Biochemist: The target is a DUF3887 domain-containing protein from Deinococcus peraridilitoris, possibly just one domain of it.

Target sequence: MKFSLATRLLSSGLLRPGLLCACLLSGGQGLAQSPAPNPVRPAQSAPEATERVTRQGRSVVQQFYAVKIDSVWATFTPELRASLGSLAAFRAYREAGVREYGAETRVLSERLLEADGLRYYVRTAVFERHPGQAWSVIVGFDAKNRVAAFTILLAGELEEEEVRT

Starting design, an 80-residue minibinder: MSEKEEFLALLRRHGITMREIREEARDMSEEEVEELWKSILRAVGFPFKVKAFRLDEDTFLLIFSKDGDPFFMLFDRGAQ

A model of the two together, with the target as the first chain:
């Protein structure tokens, strides 16, 4: 006998009864927390901050594309640098990307996202040597506008996913 | 082992498959997908936060983070 994932989560006591309510309220929360039509605010407006993060994200990506690796590396937090290993490793990563994928030929979308104190610029694009694939370049900025996250994902890629075990 | 690999291993240990997650997410909104993944994290005891952002009809960017150390998954609920 098989039960749905939701039923199994509820039965284990790990899925709160409020998940269903929270999902409905989350839809309402999204509405309540969505940038409303910008009411007059005394501080810098969300559209201006949005434009700044977009410009910063584009700048990081364009410098990365131009192999200005020292400049990109200088914007990274120490934690991100540690996770990438070294400047030499990061440069090798970009140089391999130039060889394997070539130049960006088309930008499909640009998104701004916020999660857990980081603001993300997400650029989804196509590269000349893989015209049937879309890739998402993700740049995360911390509160001090340093790059705290940098990664590139194949859009639709299911890493290590096998639906059968 | 990376945090992403650890998380995927936890899903397997708990008998939670991507097929089941895709089926459950079939008609969910972005907010509902986010809550589903939060419940999965609780179920497997993985101490990360998650945010979900819809990129298109069936594709979501999942951002998992703990103290500013994120990893990412693309979740395609229409995949086979």
């Amino acid at each position: 006998m098989k039960f749905s994932l939701a039923t199994r989560l509820l039965s284990s006591g790990l899925l709160r009864p409020g998940l269903l309510c929270a999902c409905l309220l989350s839809g309402g929360q999204g509405l309540a927390q969505s940038p409303a039509p910008n009411p007059v605010r005394p501080a810098q407006s969300a559209p201006e901050a949005t434009e700044r993060v977009t410009r910063q994200g584009r700048s990081v990506v364009q410098q990365f594309y131009a192999v200005k690796i020292d400049s990109v590396w200088a914007t990274f937090t120490p934690e991100l640098r540690a996770s990438l290993g070294s400047l030499a490793a990061f440069r090798a990563y970009r140089e391999a990307g130039v060889r394997e994928y070539g130049a960006e030929t088309r930008v499909l979308s640009e998104r701004l996202l916020e999660a857990d104190g980081l603001r993300y610029y997400v650029r989804t694009a196509v590269f000349e040597r893989h015209p049937g694939q879309a890739w998402s370049v993700i740049v995360g900025f911390d509160a001090k506008n340093r790059v705290a996250a940098f990664t590139i994902l194949l859009a639709g890629e299911l890493e290590e996913e096998e639906v059968r075990t | 082992m990376s945090e992403k690999e650890e998380f995927l291993a936890l899903l397997r240990r708990h008998g939670i498959t991507m097929r089941e997650i895709r089926e459950e997410a079939r008609d969910m909104s972005e907010e509902e997908v986010e809550e589903l993944w939060k419940s999965i994290l609780r179920a497997v005891g993985f101490p990360f936060k998650v945010k979900a952002f819809r990129l298109d009809e069936d594709t979501f960017l999942l951002i998992f983070s703990k103290d500013g150390d994120p990893f990412f998954m693309l979740f395609d609920r229409g995949a086979q």

How does it sit?

Structural biologist: Every structure here is a prediction, and every verdict on binding is computed from those structures rather than measured. The binder's Phe53, Leu61, Ile63, Phe72 and Leu74 lie against a largely hydrophobic sheet on the target, including Leu113, Ala115, Tyr120, Ile138 and Leu153. The binder's Ile16 and Ile21 meet the target's helical Leu5, and its Glu20 pairs with the target's Arg8.

Biochemist: The first round is R42I, in the binder's third helix, where Arg42 grazes the target's Leu14. Would that be a predicted step backward?

Structural biologist: No, more like standing still. Ile42 settles against that leucine, a sensible hydrophobic match, but apparently too small a gain to matter. The starting design remains our working design.

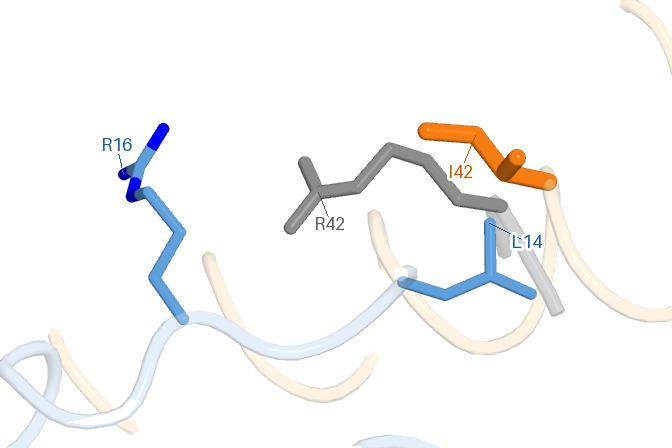
R42I beside the target's Leu14 and Arg16, with the old side chain gray, the new one orange and target residues blue. Only one of the repeated predictions is pictured each time, with dashes for its possible hydrogen bonds; the description keeps to bonds found in a majority of the models.

Biochemist: Arg19, in the binder's second helix, brushes the target's Val163 and Arg164. Is the R19Y variant predicted to be stronger or weaker?

Structural biologist: Neither; they come out equivalent. The pose shifts and Tyr19 finds no lasting partner. The arginine probably contributes little, and it stays.

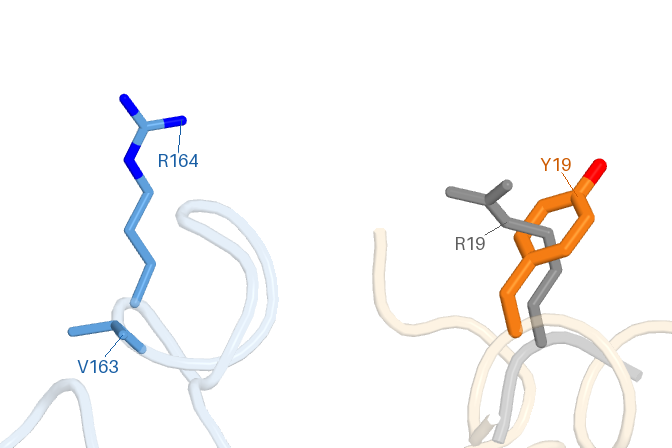
R19Y with the target's Val163 and Arg164.

Biochemist: Ser39, in the binder's third helix, lightly touches the target's Leu9 and Leu15. Does S39R reduce predicted binding?

Structural biologist: No, it holds. Arg39 only skims the target's Leu9 and Ser12, while the binder shifts and brings its Glu20 against the target's Leu5. Those neighbors offer arginine no opposite charge, and we keep serine.

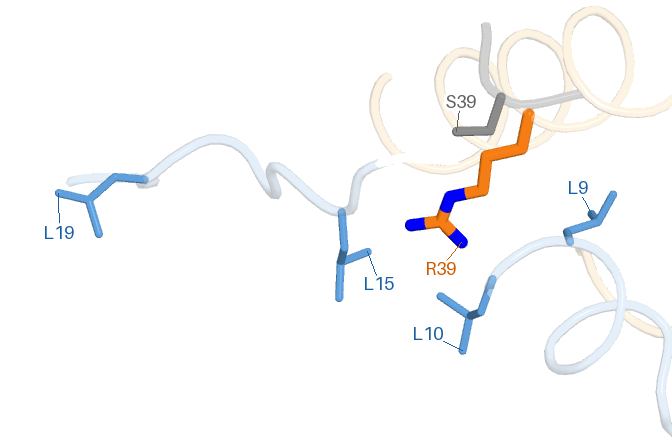
S39R near the target's Leu9, Leu10, Leu15 and Leu19.

Biochemist: Lys51, on the binder's first strand, rests against the target's Ala115. Would K51R be a setback in the predictions?

Structural biologist: No, a step forward, and it enters the working design. Arg51 keeps that contact and hydrogen-bonds to the backbone of the target's Glu114, though the binder's Pro70 eases off the target's Leu118. Arginine's longer reach and extra donors probably help it find that backbone.

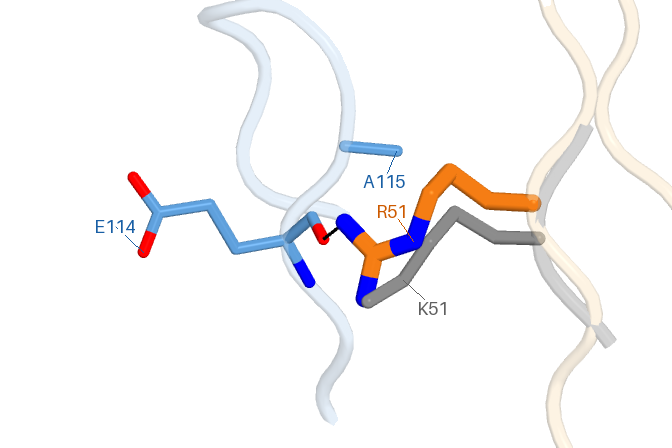
K51R with the target's Glu114 and Ala115.

Biochemist: Then R51Y replaces that arginine, with its hold on the target's Glu114 and Ala115. Is the modelled binding stronger or weaker?

Structural biologist: About equal. In a shifted pose, Tyr51 lies against the target's Ala115 and Asp116 and hydrogen-bonds to the latter's backbone. The binder's Glu34 also pairs with the target's Arg41. Reaching the backbone may matter more here than carrying a charge. Arginine stays.

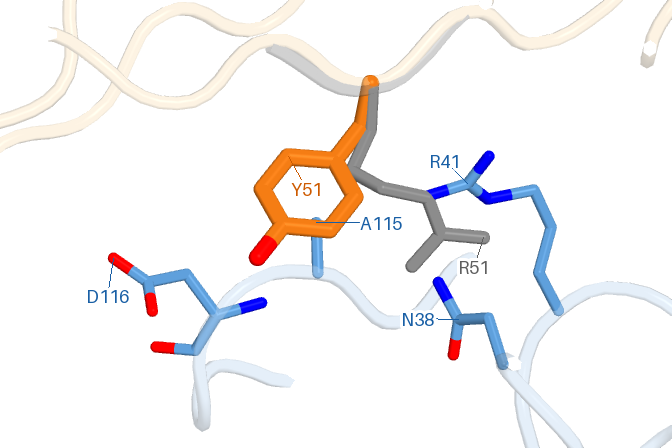
R51Y with the target's Asn38, Arg41, Ala115 and Asp116, the old binder overlaid on the new pose.

Biochemist: In the working design, Met18 of the second helix just reaches the target's Leu158. Does M18Q lower the expected binding?

Structural biologist: No, it stays level. The more polar Gln18 makes no consistent target contact, suggesting that methionine's glancing one is dispensable. The substitution is set aside.

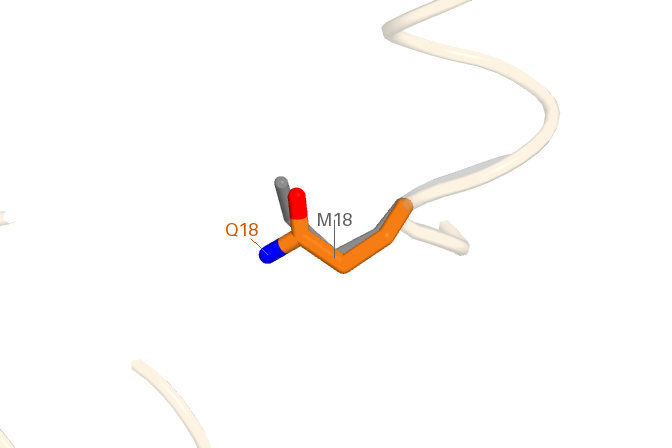
M18Q, with the old binder overlaid on the new pose and no target residue near enough to show.

Biochemist: Ala43, in the binder's third helix, sits at the fringe of the target's Leu9 and Leu14. Would A43R be a predicted step backward?

Structural biologist: No, it makes little difference, and we keep alanine. Arg43 has no stable partner and the pose moves. The binder's Gly15 and Glu20 let go of the target's Arg8, and its Ile16 leaves the target's Leu5. Perhaps that patch bears little of the load.

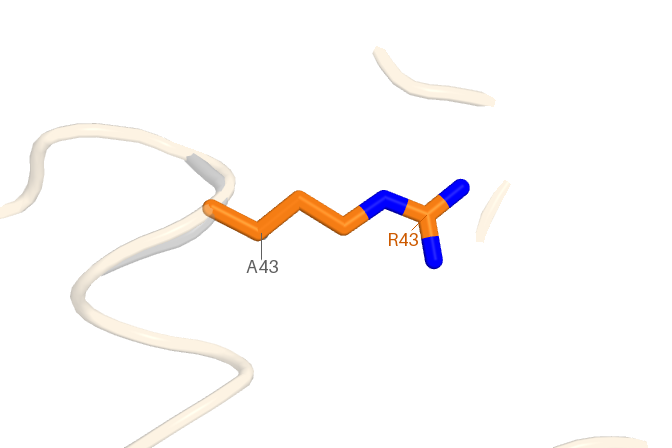
A43R, with the old binder superimposed on the new pose and no target residue within drawing range.

Biochemist: Leu61, on the binder's second strand, nestles against the target's Val122 and Ile138. Which describes L61A in the predictions, stronger or weaker?

Structural biologist: Weaker, so leucine stays. Ala61 hardly reaches the target's Ile138 and Leu153, and the pose shifts. The binder's Leu55 gains the target's Ser136 and Ala155, and its Glu30 pairs with the target's Arg111, but its Glu35 and Leu74 lose the target's Leu19 and Ala155, respectively. A methyl group probably leaves this hydrophobic spot underfilled.

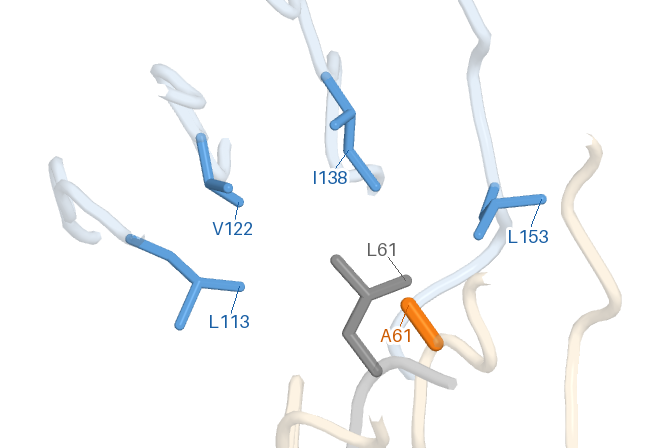
L61A with the target's Leu113, Val122, Ile138 and Leu153.

Biochemist: Back to the binder's Ser39, now against the target's Leu15. Does S39P reduce computed binding?

Structural biologist: No, it holds. Pro39 keeps that contact, while the binder's Glu35 loses the target's Leu19. Proline often strains a helix, but no cost shows here. With arginine also neutral, the position looks tolerant, and serine remains.

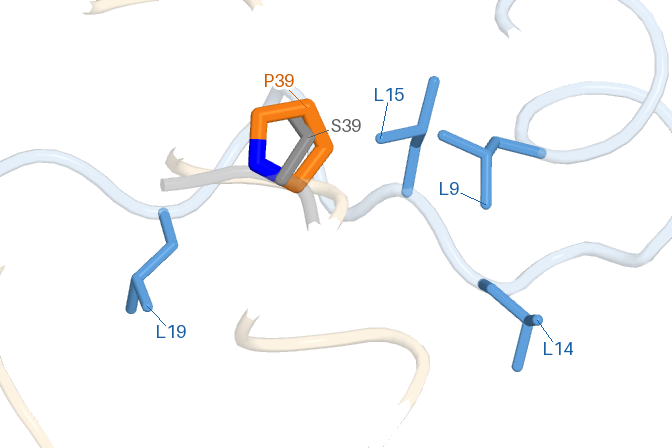
S39P among the target's Leu9, Leu14, Leu15 and Leu19.

Biochemist: Next door, the binder's Ile40 grazes the target's Leu5 and Leu9. Would I40L lose ground in the predictions?

Structural biologist: No, it neither loses nor gains. Leu40 sits more snugly on the target's Leu5, but the size and chemistry are much the same, which may explain the tie. We keep isoleucine.

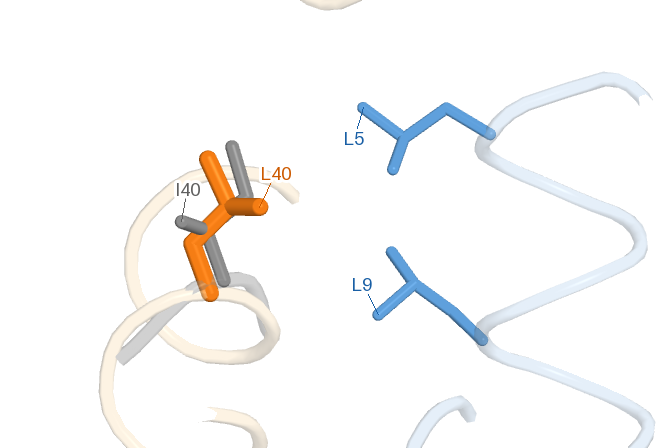
I40L with the target's Leu5 and Leu9.

Biochemist: A43V revisits the binder's alanine beside the target's Leu9 and Leu14. Do the predictions make it a stronger or a weaker binder?

Structural biologist: Neither. Val43 makes firmer contact with the target's Leu9, yet extra hydrophobic contact in this region again seems to buy little. The working design is unchanged.

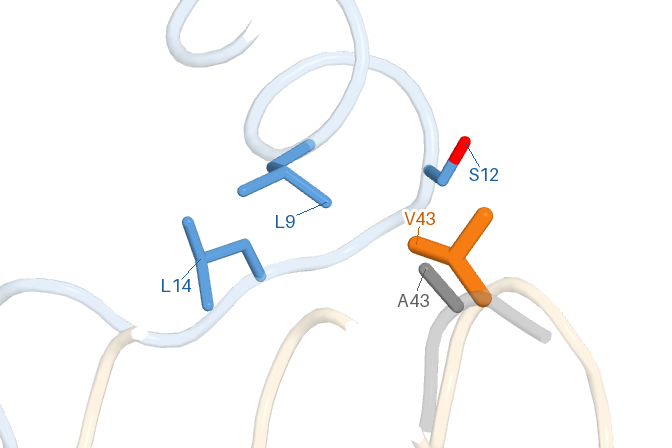
A43V near the target's Leu9, Ser12 and Leu14.

Biochemist: Pro70, on the binder's third strand, only brushes the target's Leu118 and Tyr120. Does P70R reduce predicted binding?

Structural biologist: No, it increases it, and we carry it forward. Arg70 lies against the target's Leu118. Its long aliphatic stem probably supplies contact that proline cannot, and removing proline may also suit the strand.

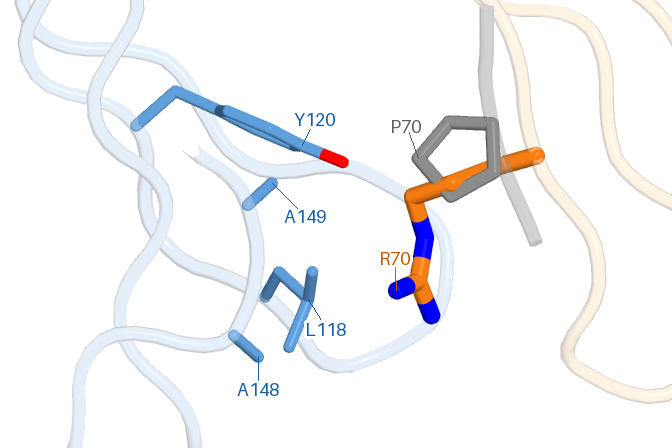
P70R with the target's Leu118, Tyr120, Ala148 and Ala149.

Biochemist: His14, in the binder's first helix, makes faint contact with the target's Arg8. Would H14N be a predicted step backward?

Structural biologist: No, more like standing still. Asn14 touches that arginine just as faintly, so neither polar side chain seems to do much. Histidine stays.

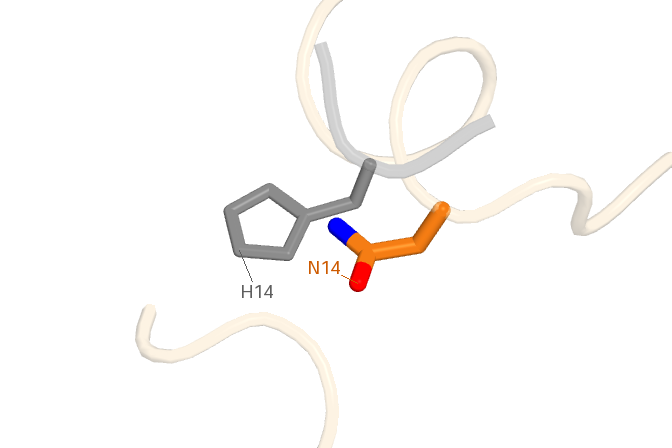
H14N, with no target residue close enough to appear.

Biochemist: Phe72, on the binder's third strand, contacts the target's Tyr120, Ile138, Ala149 and Thr151. Is F72Y expected to bind more strongly or more weakly?

Structural biologist: More strongly, and it joins the working design. Tyr72 stays against the target's Tyr120 and Thr151 and adds a hydrogen bond to that tyrosine. The added hydroxyl seems to outweigh looser contact with the target's Ile138 and Ala149.

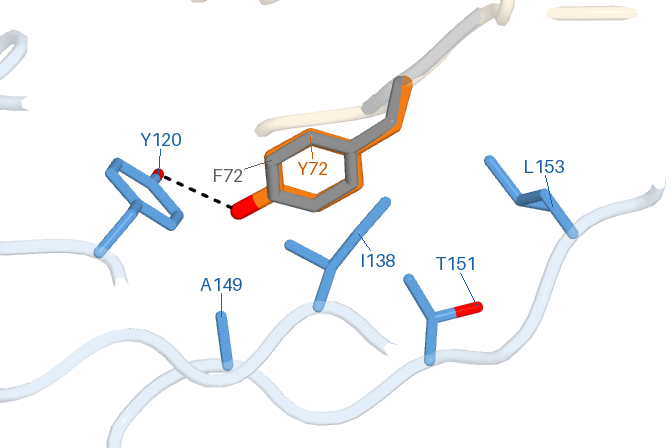
F72Y among the target's Tyr120, Ile138, Ala149, Thr151 and Leu153.

Biochemist: Y72L replaces that ring, which lies against the target's Thr151 and bonds to its Tyr120. Does it reduce predicted binding?

Structural biologist: Yes, it does, so tyrosine stays. Leu72 meets the target's Ile138 but gives up the hydrogen bond and the ring's contacts, and the binder's Glu35 loses the target's Leu19. Hydrophobicity alone appears insufficient here.

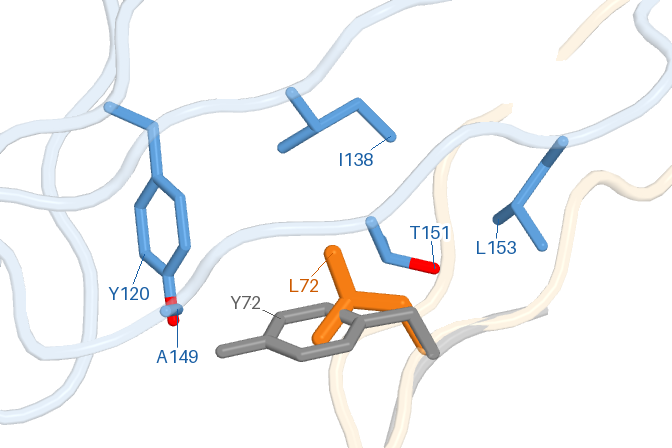
Y72L with the target's Tyr120, Ile138, Ala149, Thr151 and Leu153.

Biochemist: Which design is best overall?

Structural biologist: The one combining K51R, P70R and F72Y. It is predicted to bind far better than the starting design, with a confidently modelled interface.

Final design: MSEKEEFLALLRRHGITMREIREEARDMSEEEVEELWKSILRAVGFPFKVRAFRLDEDTFLLIFSKDGDRFYMLFDRGAQ

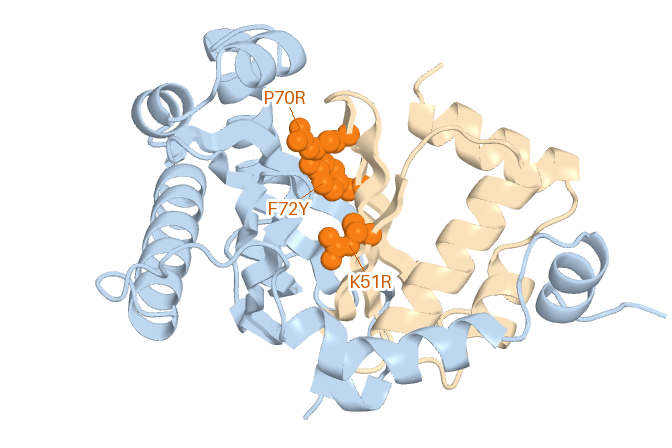
The final complex, target pale blue and binder pale orange, with side chains that differ from the start as orange spheres.

Biochemist: So what does this target want from a binder?

Structural biologist: The predictions favor close contact with its sheet. That means a bulky hydrophobic residue at binder position 61, against the target's Ile138, and tyrosine at 72, bonding to the target's Tyr120. The binder's Phe53, Ile63 and Leu74 complete that surface, though no round tests them.

At the sheet's edge, they favor arginine at binder position 70, which in the final model covers the target's Leu118 and hydrogen-bonds to the backbone of its Asp116. At binder position 51 they favor a long hydrogen-bonding side chain, arginine or tyrosine, though Arg51's own contacts do not persist in the final model.

The substitutions tried in the binder's helices leave predicted binding about the same. What the predictions discourage is shrinking the binder's Leu61 to alanine or trading its Tyr72 for an aliphatic side chain like leucine.